# Reading the interface between a nanobody and FabZ

The starting design was a 113-residue nanobody (VHH) modelled against 3-hydroxyacyl-[acyl-carrier-protein] dehydratase FabZ from Planctomycetota.

Target sequence: MSLEAIHAAIPHRAPMLLVDEIVSQEEDSIVCGKTFHAEEYFFQGHYPDQPIVPGVILCEATVQSGAILLSSKMKQQTGVPVLTRMADVKFKNMVRPGDSIEMSVKIDDIVSSAFYLTGVARVNGKVAARLSFTCTVAEAG

Starting nanobody: EVQLVESGGGVVQPGGSLRLSCVASRIIERSFIMAWYRQTPGNQRDWLATIIDGGYTEYADSVKGRFTVSRDNAKNTVYLQMNSLRPEDTALYYCRDDVRDYWGQGTLVTVSS

Modelled complex:
């Protein structure tokens, strides 16, 4: 899947965009990919002598993958999905420059305008980050 | 109480096949992400394969083309079909629920002539 599809699905752009490809998509789930390069801005400070992808960046990549999934559910809506909650966040394995992750996200439930999701980022098949999160549709303007 | 139970391990000759099963006792909901790992004594558990509800699968390079992960939604069971087995595949094999963070106790596979 091309970067063009990602740009069409969510408004995120470099340097904040953390999804390189859509690997697989079903009605209520998605798998996306991201490869981390040494030039990523957050490696300048995290940490200069021991570059490690910050855990919050793994969370952001997973949430962006969820937003792509939600864009297909919201094609006739004018709002944008806004992250309103993250819960049960666990970090298991470190991700370093040169590593690729796959973010897997499932919609667990829809209650009114709120979407409840589970996400897992994996590096070489091993869990790097696991979280639950909630997105709510917010009106633009 | 929730347990993952692997079965289907045993002794097989090089070039042979085995099918491992993993069933979650007392869980009525299907797991979103299930994975297979293996471990030799003194080493870390190595990831082998992942299956996601909806059918997406991914494999480690060392087993790609020889191992196949699948699931039976009606039985809440995940399988690992292992073909063209080699002596270096000898290990204790585990399944894992990547969302619930549960491990099984493992099933032993021995590949020897």
């Amino acid at each position: 899947m091309s970067l063009e599809a990602i740009h069409a699905a969510i408004p995120h752009r470099a340097p904040m965009l953390l999804v390189d490809e859509i690997v697989s998509q079903e009605e209520d789930s998605i798998v996306c990919g991201k490869t981390f390069h040494a030039e990523e801005y957050f490696f300048q400070g995290h940490y200069p002598d021991q570059p490690i992808v910050p855990g919050v960046i793994l969370c952001e990549a997973t949430v962006q993958s969820g937003a792509i999934l939600l864009s297909s559910k919201m094609k006739q809506q004018t709002g944008v999905p806004v992250l309103t909650r993250m819960a049960d966040v666990k970090f298991k394995n470190m991700v370093r420059p040169g590593d690729s992750i796959e973010m897997s996200v499932k919609i667990d439930d829809i209650v009114s305008s709120a979407f409840y999701l589970t996400g897992v980022a994996r590096v070489n098949g091993k869990v790097a980050a696991r979280l639950s999160f909630t997105c709510t549709v917010a009106e633009a303007g | 109480e929730v347990q993952l139970v692997e079965s289907g391990g045993g002794v097989v000759q090089p070039g042979g096949s085995l099918r491992l099963s993993c069933v979650a006792s007392r869980i009525i909901e299907r797991s979103f992400i299930m994975a297979w790992y293996r471990q030799t004594p003194g080493n870390q558990r190595d990831w082998l394969a992942t299956i996601i509800d909806g059918g997406y699968t991914e494999y480690a390079d060392s087993v790609k083309g020889r191992f196949t992960v699948s699931r039976d939604n009606a039985k809440n069971t995940v399988y690992l079909q292992m073909n063209s087995l080699r002596p270096e595949d000898t290990a204790l094999y585990y399944c894992r629920d990547d969302v619930r963070d549960y491990w099984g106790q493992g099933t032993l596979v021995t590949v020897s002539s």

The nanobody sat mainly on the target's β-strands. Its CDR1 loop placed Phe32 and Ile33 against them, CDR2 contributed Tyr56 and Glu58, and CDR3 supplied Asp98, Val99 and Asp101. Framework Trp47 rested on the target's Asn124, Gly125 and Lys126. Numbering is sequential along each chain and follows no antibody scheme.

All structures and binding outcomes here were estimated by computation, and none was measured. Each mutant was made from the best design so far and compared with it.

## Y56T

Y56T, in CDR2, was predicted to impair binding. Tyr56 had packed against the target's Val23 and Val31 and hydrogen-bonded to Glu102. Threonine gave up these contacts for a hydrogen bond to target Ser24, probably a poor exchange for a ring that could cover nonpolar surface and also reach the carboxylate. Tyr56 stayed.

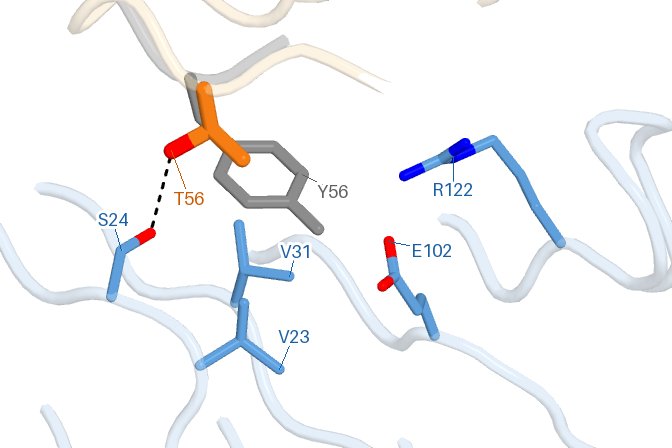
Y56T near Val23, Ser24, Val31 and Glu102, with the old side chain gray, the new one orange and target residues blue. The close-ups each come from a single predicted structure, whose polar contacts are dashed; the text goes by what most predictions agree on, which may be fewer bonds.

## I33M and T50R

Together, I33M in CDR1 and T50R in CDR2 were predicted to impair binding severely. Ile33 had packed on target Val120, while Thr50 only grazed target Arg122 and Gly125. The mutant could not be placed reliably and was dropped. A flexible methionine may have fitted poorly, or the new arginine may have repelled Arg122, but the pair did not separate these possibilities.

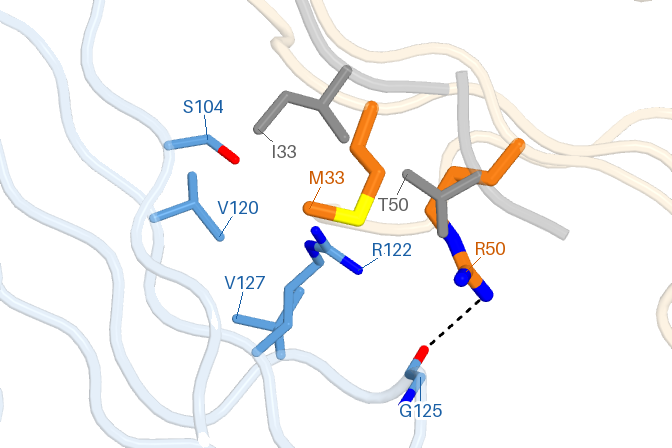
I33M and T50R with target Val120, Arg122 and Gly125.

## E29P

The CDR1 mutation E29P was predicted to impair binding. Neither glutamate nor proline touched the target consistently, so the contacts offered no explanation. Proline restricts the backbone and might have altered the loop carrying the binder's Phe32 and Ile33. Glu29 was retained.

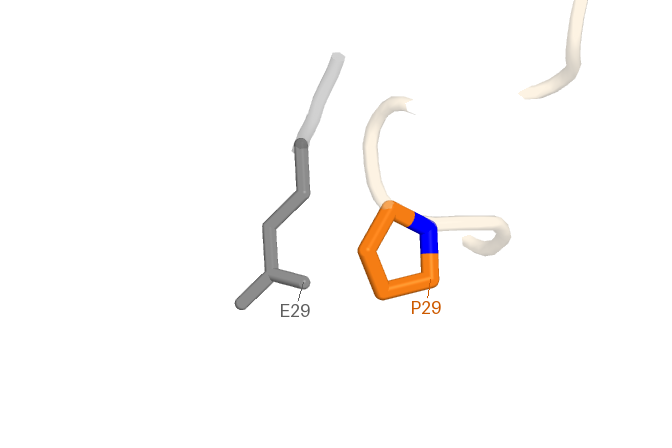
E29P, with no target residue close enough to be drawn.

## I52Q and D98W

Combining I52Q in CDR2 with D98W in CDR3 was predicted to impair binding greatly. Ile52 had brushed the target's Val31, Ser104 and Arg122, and Asp98 had lain against Val127. No dependable pose emerged, and neither mutation was kept. Added polarity at position 52 or lost charge and added bulk at 98 could each have contributed.

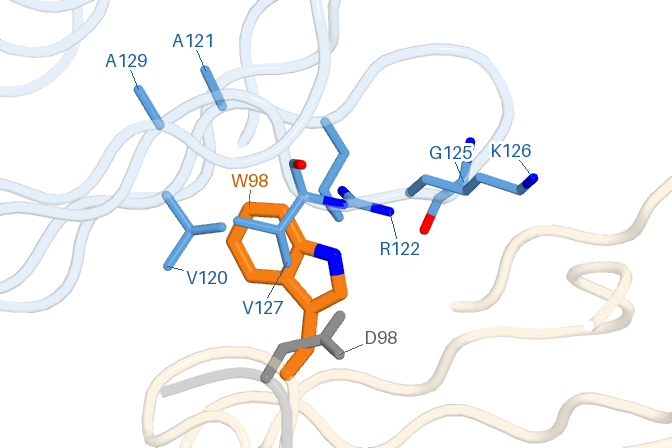
D98W laid onto the earlier design's pose, near target Val120, Arg122 and Val127.

## V99D

With V99D in CDR3, binding was predicted to be strongly impaired. Val99 had packed on target Thr118 and made a backbone hydrogen bond to target Arg130. Aspartate keeps the same backbone groups and might seem a good partner for arginine, yet the mutant had no convincing placement. Shielding a carboxylate from water at this spot may have been too costly. Val99 remained.

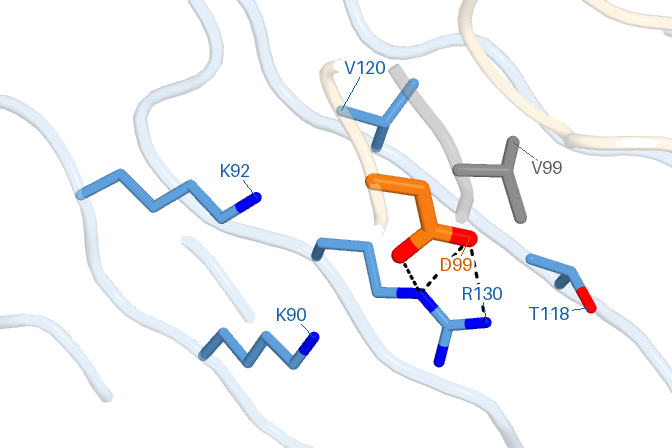
V99D beside target Thr118, Val120 and Arg130.

## I33L and Y56L

I33L in CDR1 and Y56L in CDR2 were jointly predicted to impair binding badly, and the mutant's position on FabZ became uncertain. Leucine changed the shape of the side chain that had met target Val120. At position 56, it removed the ring that had covered target Val23 and Val31, along with the hydroxyl available to Glu102. Either change might have mattered, and both were discarded.

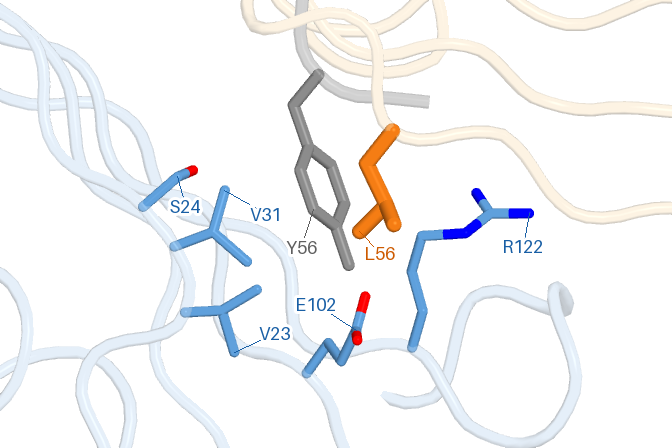
Y56L near target Val23, Val31 and Glu102.

## S31L

S31L, in CDR1, was predicted to improve binding. Neither serine nor leucine made a lasting contact with FabZ, so direct packing did not account for the gain. An indirect effect on the loop, immediately beside the binder's Phe32, was one possibility. This mutant became the best design so far.

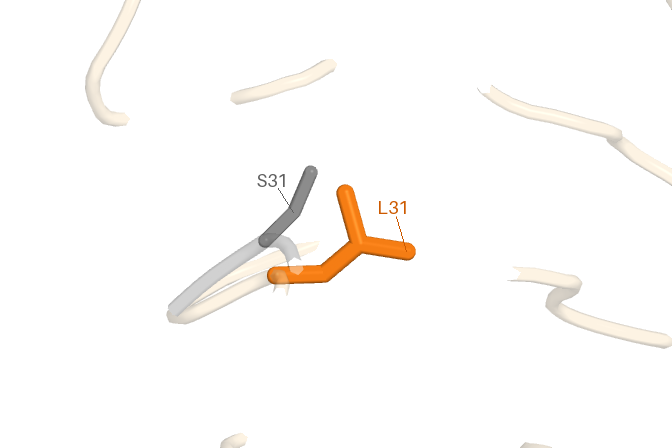
S31L, with no target residue near enough to appear.

## G54F and D98T

For G54F in CDR2 with D98T in CDR3, the prediction was heavily impaired binding. Gly54 had only skimmed target Glu26, and Asp98 had rested on target Val127. The mutant found no reliable pose and was set aside. Replacing glycine with a bulky ring can strain a turn, while threonine removed a negative charge, so the cause remained ambiguous.

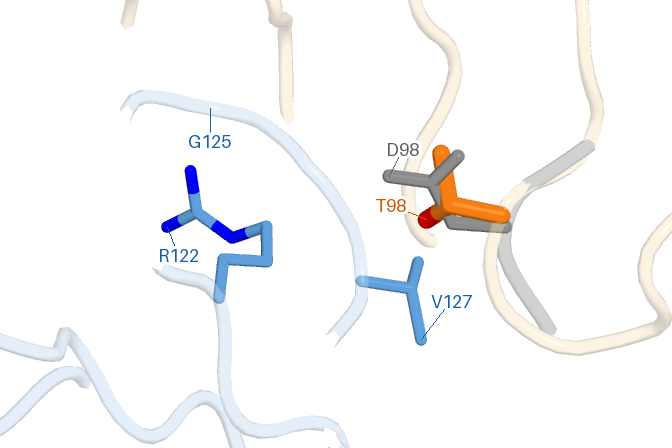
D98T superimposed on the earlier design's pose, with target Arg122, Gly125 and Val127.

## F32Y and D101N

Pairing F32Y in CDR1 with D101N in CDR3 was predicted to impair binding sharply, leaving no trustworthy model of the complex. Phe32 had packed along the target's Ser104, Val105 and Lys106, and Asp101 had formed a salt bridge with Lys92. Tyrosine added a hydroxyl that may have been hard to accommodate, and neutral asparagine could not preserve the ion pair. Neither was tested alone or carried forward.

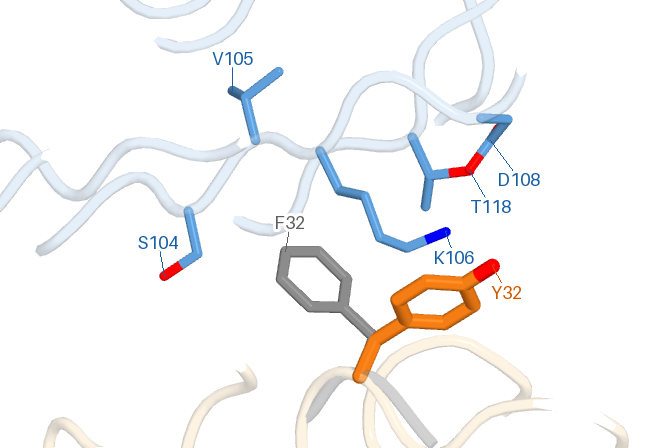
F32Y laid onto the earlier design's pose, beside target Ser104, Val105 and Lys106.

## F32L and V99I

The combination of F32L in CDR1 and V99I in CDR3 was predicted to impair binding markedly. Both positions stayed hydrophobic, but the mutant could not be positioned with confidence. Leucine lacked the flat ring that had lain on target residues 104 to 106, and isoleucine added bulk where valine had met target Thr118. Either could have spoiled the fit, and both original residues stayed.

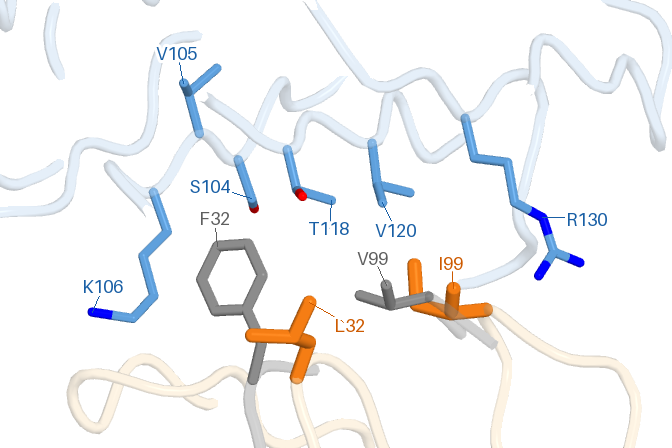
F32L and V99I with target Ser104, Val105, Lys106, Thr118 and Arg130.

## I33L

On its own, I33L was predicted to impair binding severely. Ile33 had packed against target Val120, whereas the leucine mutant had no dependable pose. The two side chains are isomers, but isoleucine branches closer to the backbone, suggesting that exact shape mattered here. This mutation might also have been enough to explain the earlier result with Y56L. Ile33 was kept.

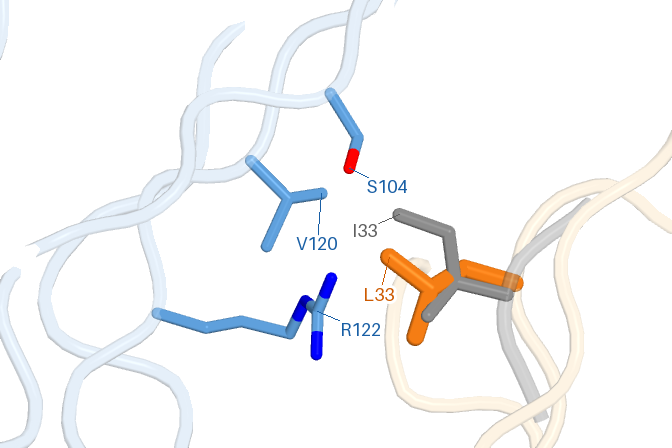
I33L beside target Ser104, Val120 and Arg122.

## F32W

F32W was predicted to improve binding. Tryptophan preserved phenylalanine's packing on the target's Ser104, Val105 and Lys106 and also reached Thr118. Its broader ring system probably covered the strands more fully. The gain came even though the salt bridge between binder Glu58 and target Arg122 disappeared. Trp32 joined Leu31 in the best design so far.

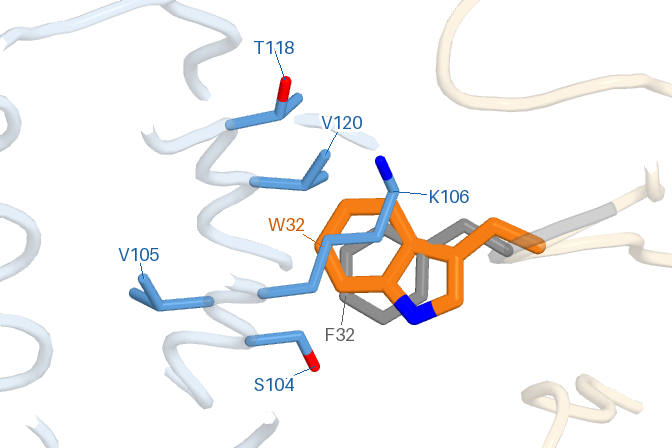
F32W with target Ser104, Val105, Lys106 and Thr118.

## D98N

The single mutation D98N was predicted to impair binding greatly, and the mutant had no convincing placement. Asp98's packing on target Val127 did not explain this, since asparagine is nearly the same size. The carboxylate may have supported the shape of CDR3 or complemented positive charge on the target, an inference that also fitted the tryptophan and threonine mutants. Asp98 stayed.

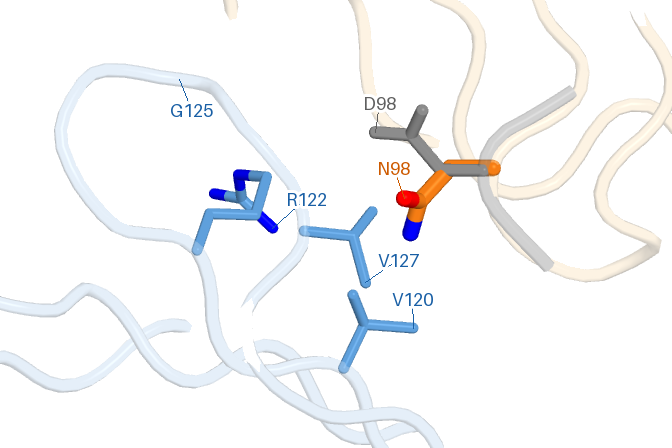
D98N laid onto the earlier design's pose, near target Val120, Arg122 and Val127.

## W32L

Binding was predicted to be strongly impaired by W32L. Trp32 had spanned the target's Ser104, Val105, Lys106 and Thr118, while leucine left the pose unresolved. With no accompanying mutation, this result suggested that a smaller aliphatic side chain could not substitute for a broad aromatic face. Trp32 was retained.

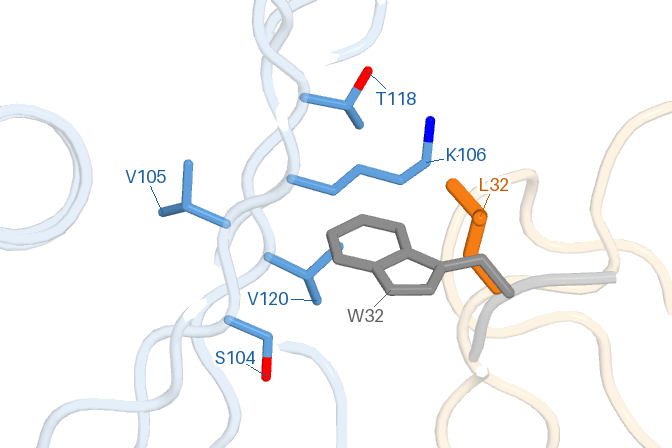
W32L superimposed on the earlier design's pose, with target Ser104, Val105, Lys106 and Thr118.

## I52Y and D98Y

Introducing I52Y in CDR2 and D98Y in CDR3 was predicted to impair binding badly. Ile52 had lightly touched the target's Val31, Ser104 and Arg122, and Asp98 had met Val127. The mutant could not be placed reliably and was dropped. Losing Asp98 might have sufficed, given the D98N result, so little could be concluded about tyrosine at 52.

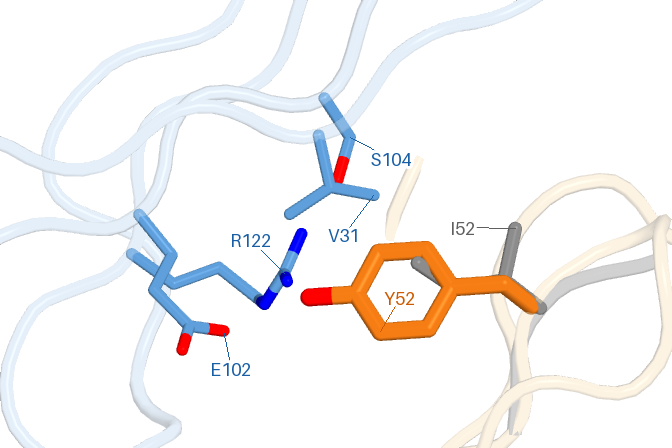
I52Y laid onto the earlier design's pose, near target Val31, Ser104 and Arg122.

## I52L and E58R

The CDR2 pair I52L and E58R was predicted to improve binding. Glu58 had sat close to the similarly charged target Glu102, and arginine formed a salt bridge with that residue instead. Leu52 still brushed target Val31 and Ser104 but no longer Arg122, while binder Tyr56 gained packing on target Ser24. Turning repulsion into attraction was a plausible explanation, although neither mutation was tested alone. Both entered the best design so far.

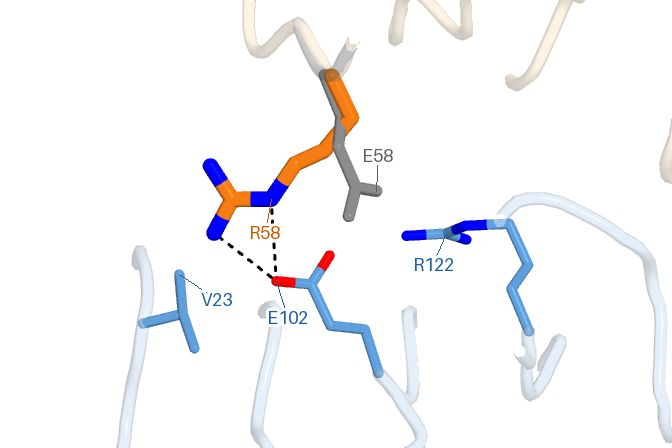
E58R with target Val23, Glu102 and Arg122.

## R58Y

R58Y was predicted to impair binding heavily. Tyrosine packed on target Glu102 and hydrogen-bonded to it, but the salt bridge was gone. Nearby, binder Tyr56 lost its own hydrogen bond to Glu102 and its packing on target Val31. The new ring apparently competed with Tyr56, whereas arginine had shared the carboxylate with it. Arg58 remained.

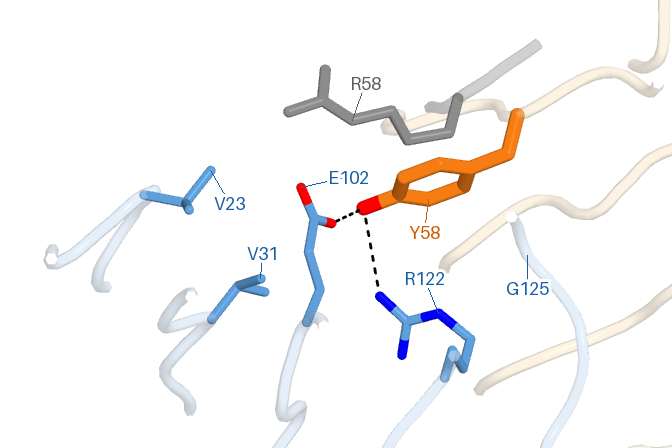
R58Y near target Val23, Val31 and Glu102.

## The final design

The best design overall carried S31L, F32W, I52L and E58R. It was predicted to bind far better than the starting nanobody, and its interface was modelled with confidence.

Final nanobody: EVQLVESGGGVVQPGGSLRLSCVASRIIERLWIMAWYRQTPGNQRDWLATILDGGYTRYADSVKGRFTVSRDNAKNTVYLQMNSLRPEDTALYYCRDDVRDYWGQGTLVTVSS

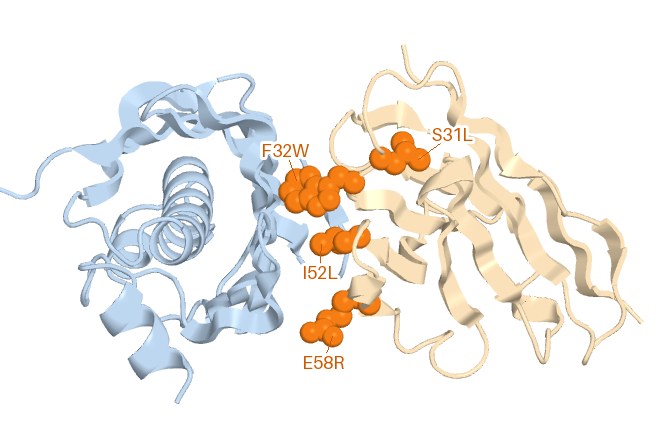
The whole final complex, with the target pale blue, the binder pale orange and side chains that differ from the start shown as orange spheres.

## What this target wants from a binder

In CDR1, the predictions favored a broad aromatic at position 32, with tryptophan covering the target's Ser104, Val105, Lys106 and Thr118, and isoleucine at 33 against Val120. Leucine at 31 helped without steady contact.

In CDR2, they favored Tyr56 over the target's Val23, Ser24 and Val31, hydrogen-bonded to Glu102, with a positive Arg58 pairing with that same glutamate. Leu52 was supported only in combination with Arg58.

In CDR3, they favored Asp98 beside target Val127 and valine at 99, whose backbone bonded to target Arg130. Binder Asp101 kept its salt bridge to target Lys92, and framework Trp47 rested on target Asn124 and Gly125, but neither was tested in isolation.

The clearest changes to avoid were proline at 29, leucine at 32 or 33, threonine at 56, tyrosine at 58, loss of the carboxylate at 98 and aspartate at 99. Even conservative substitutions could upset the predicted fit, so shape and the placement of charge appeared to matter more than general hydrophobicity.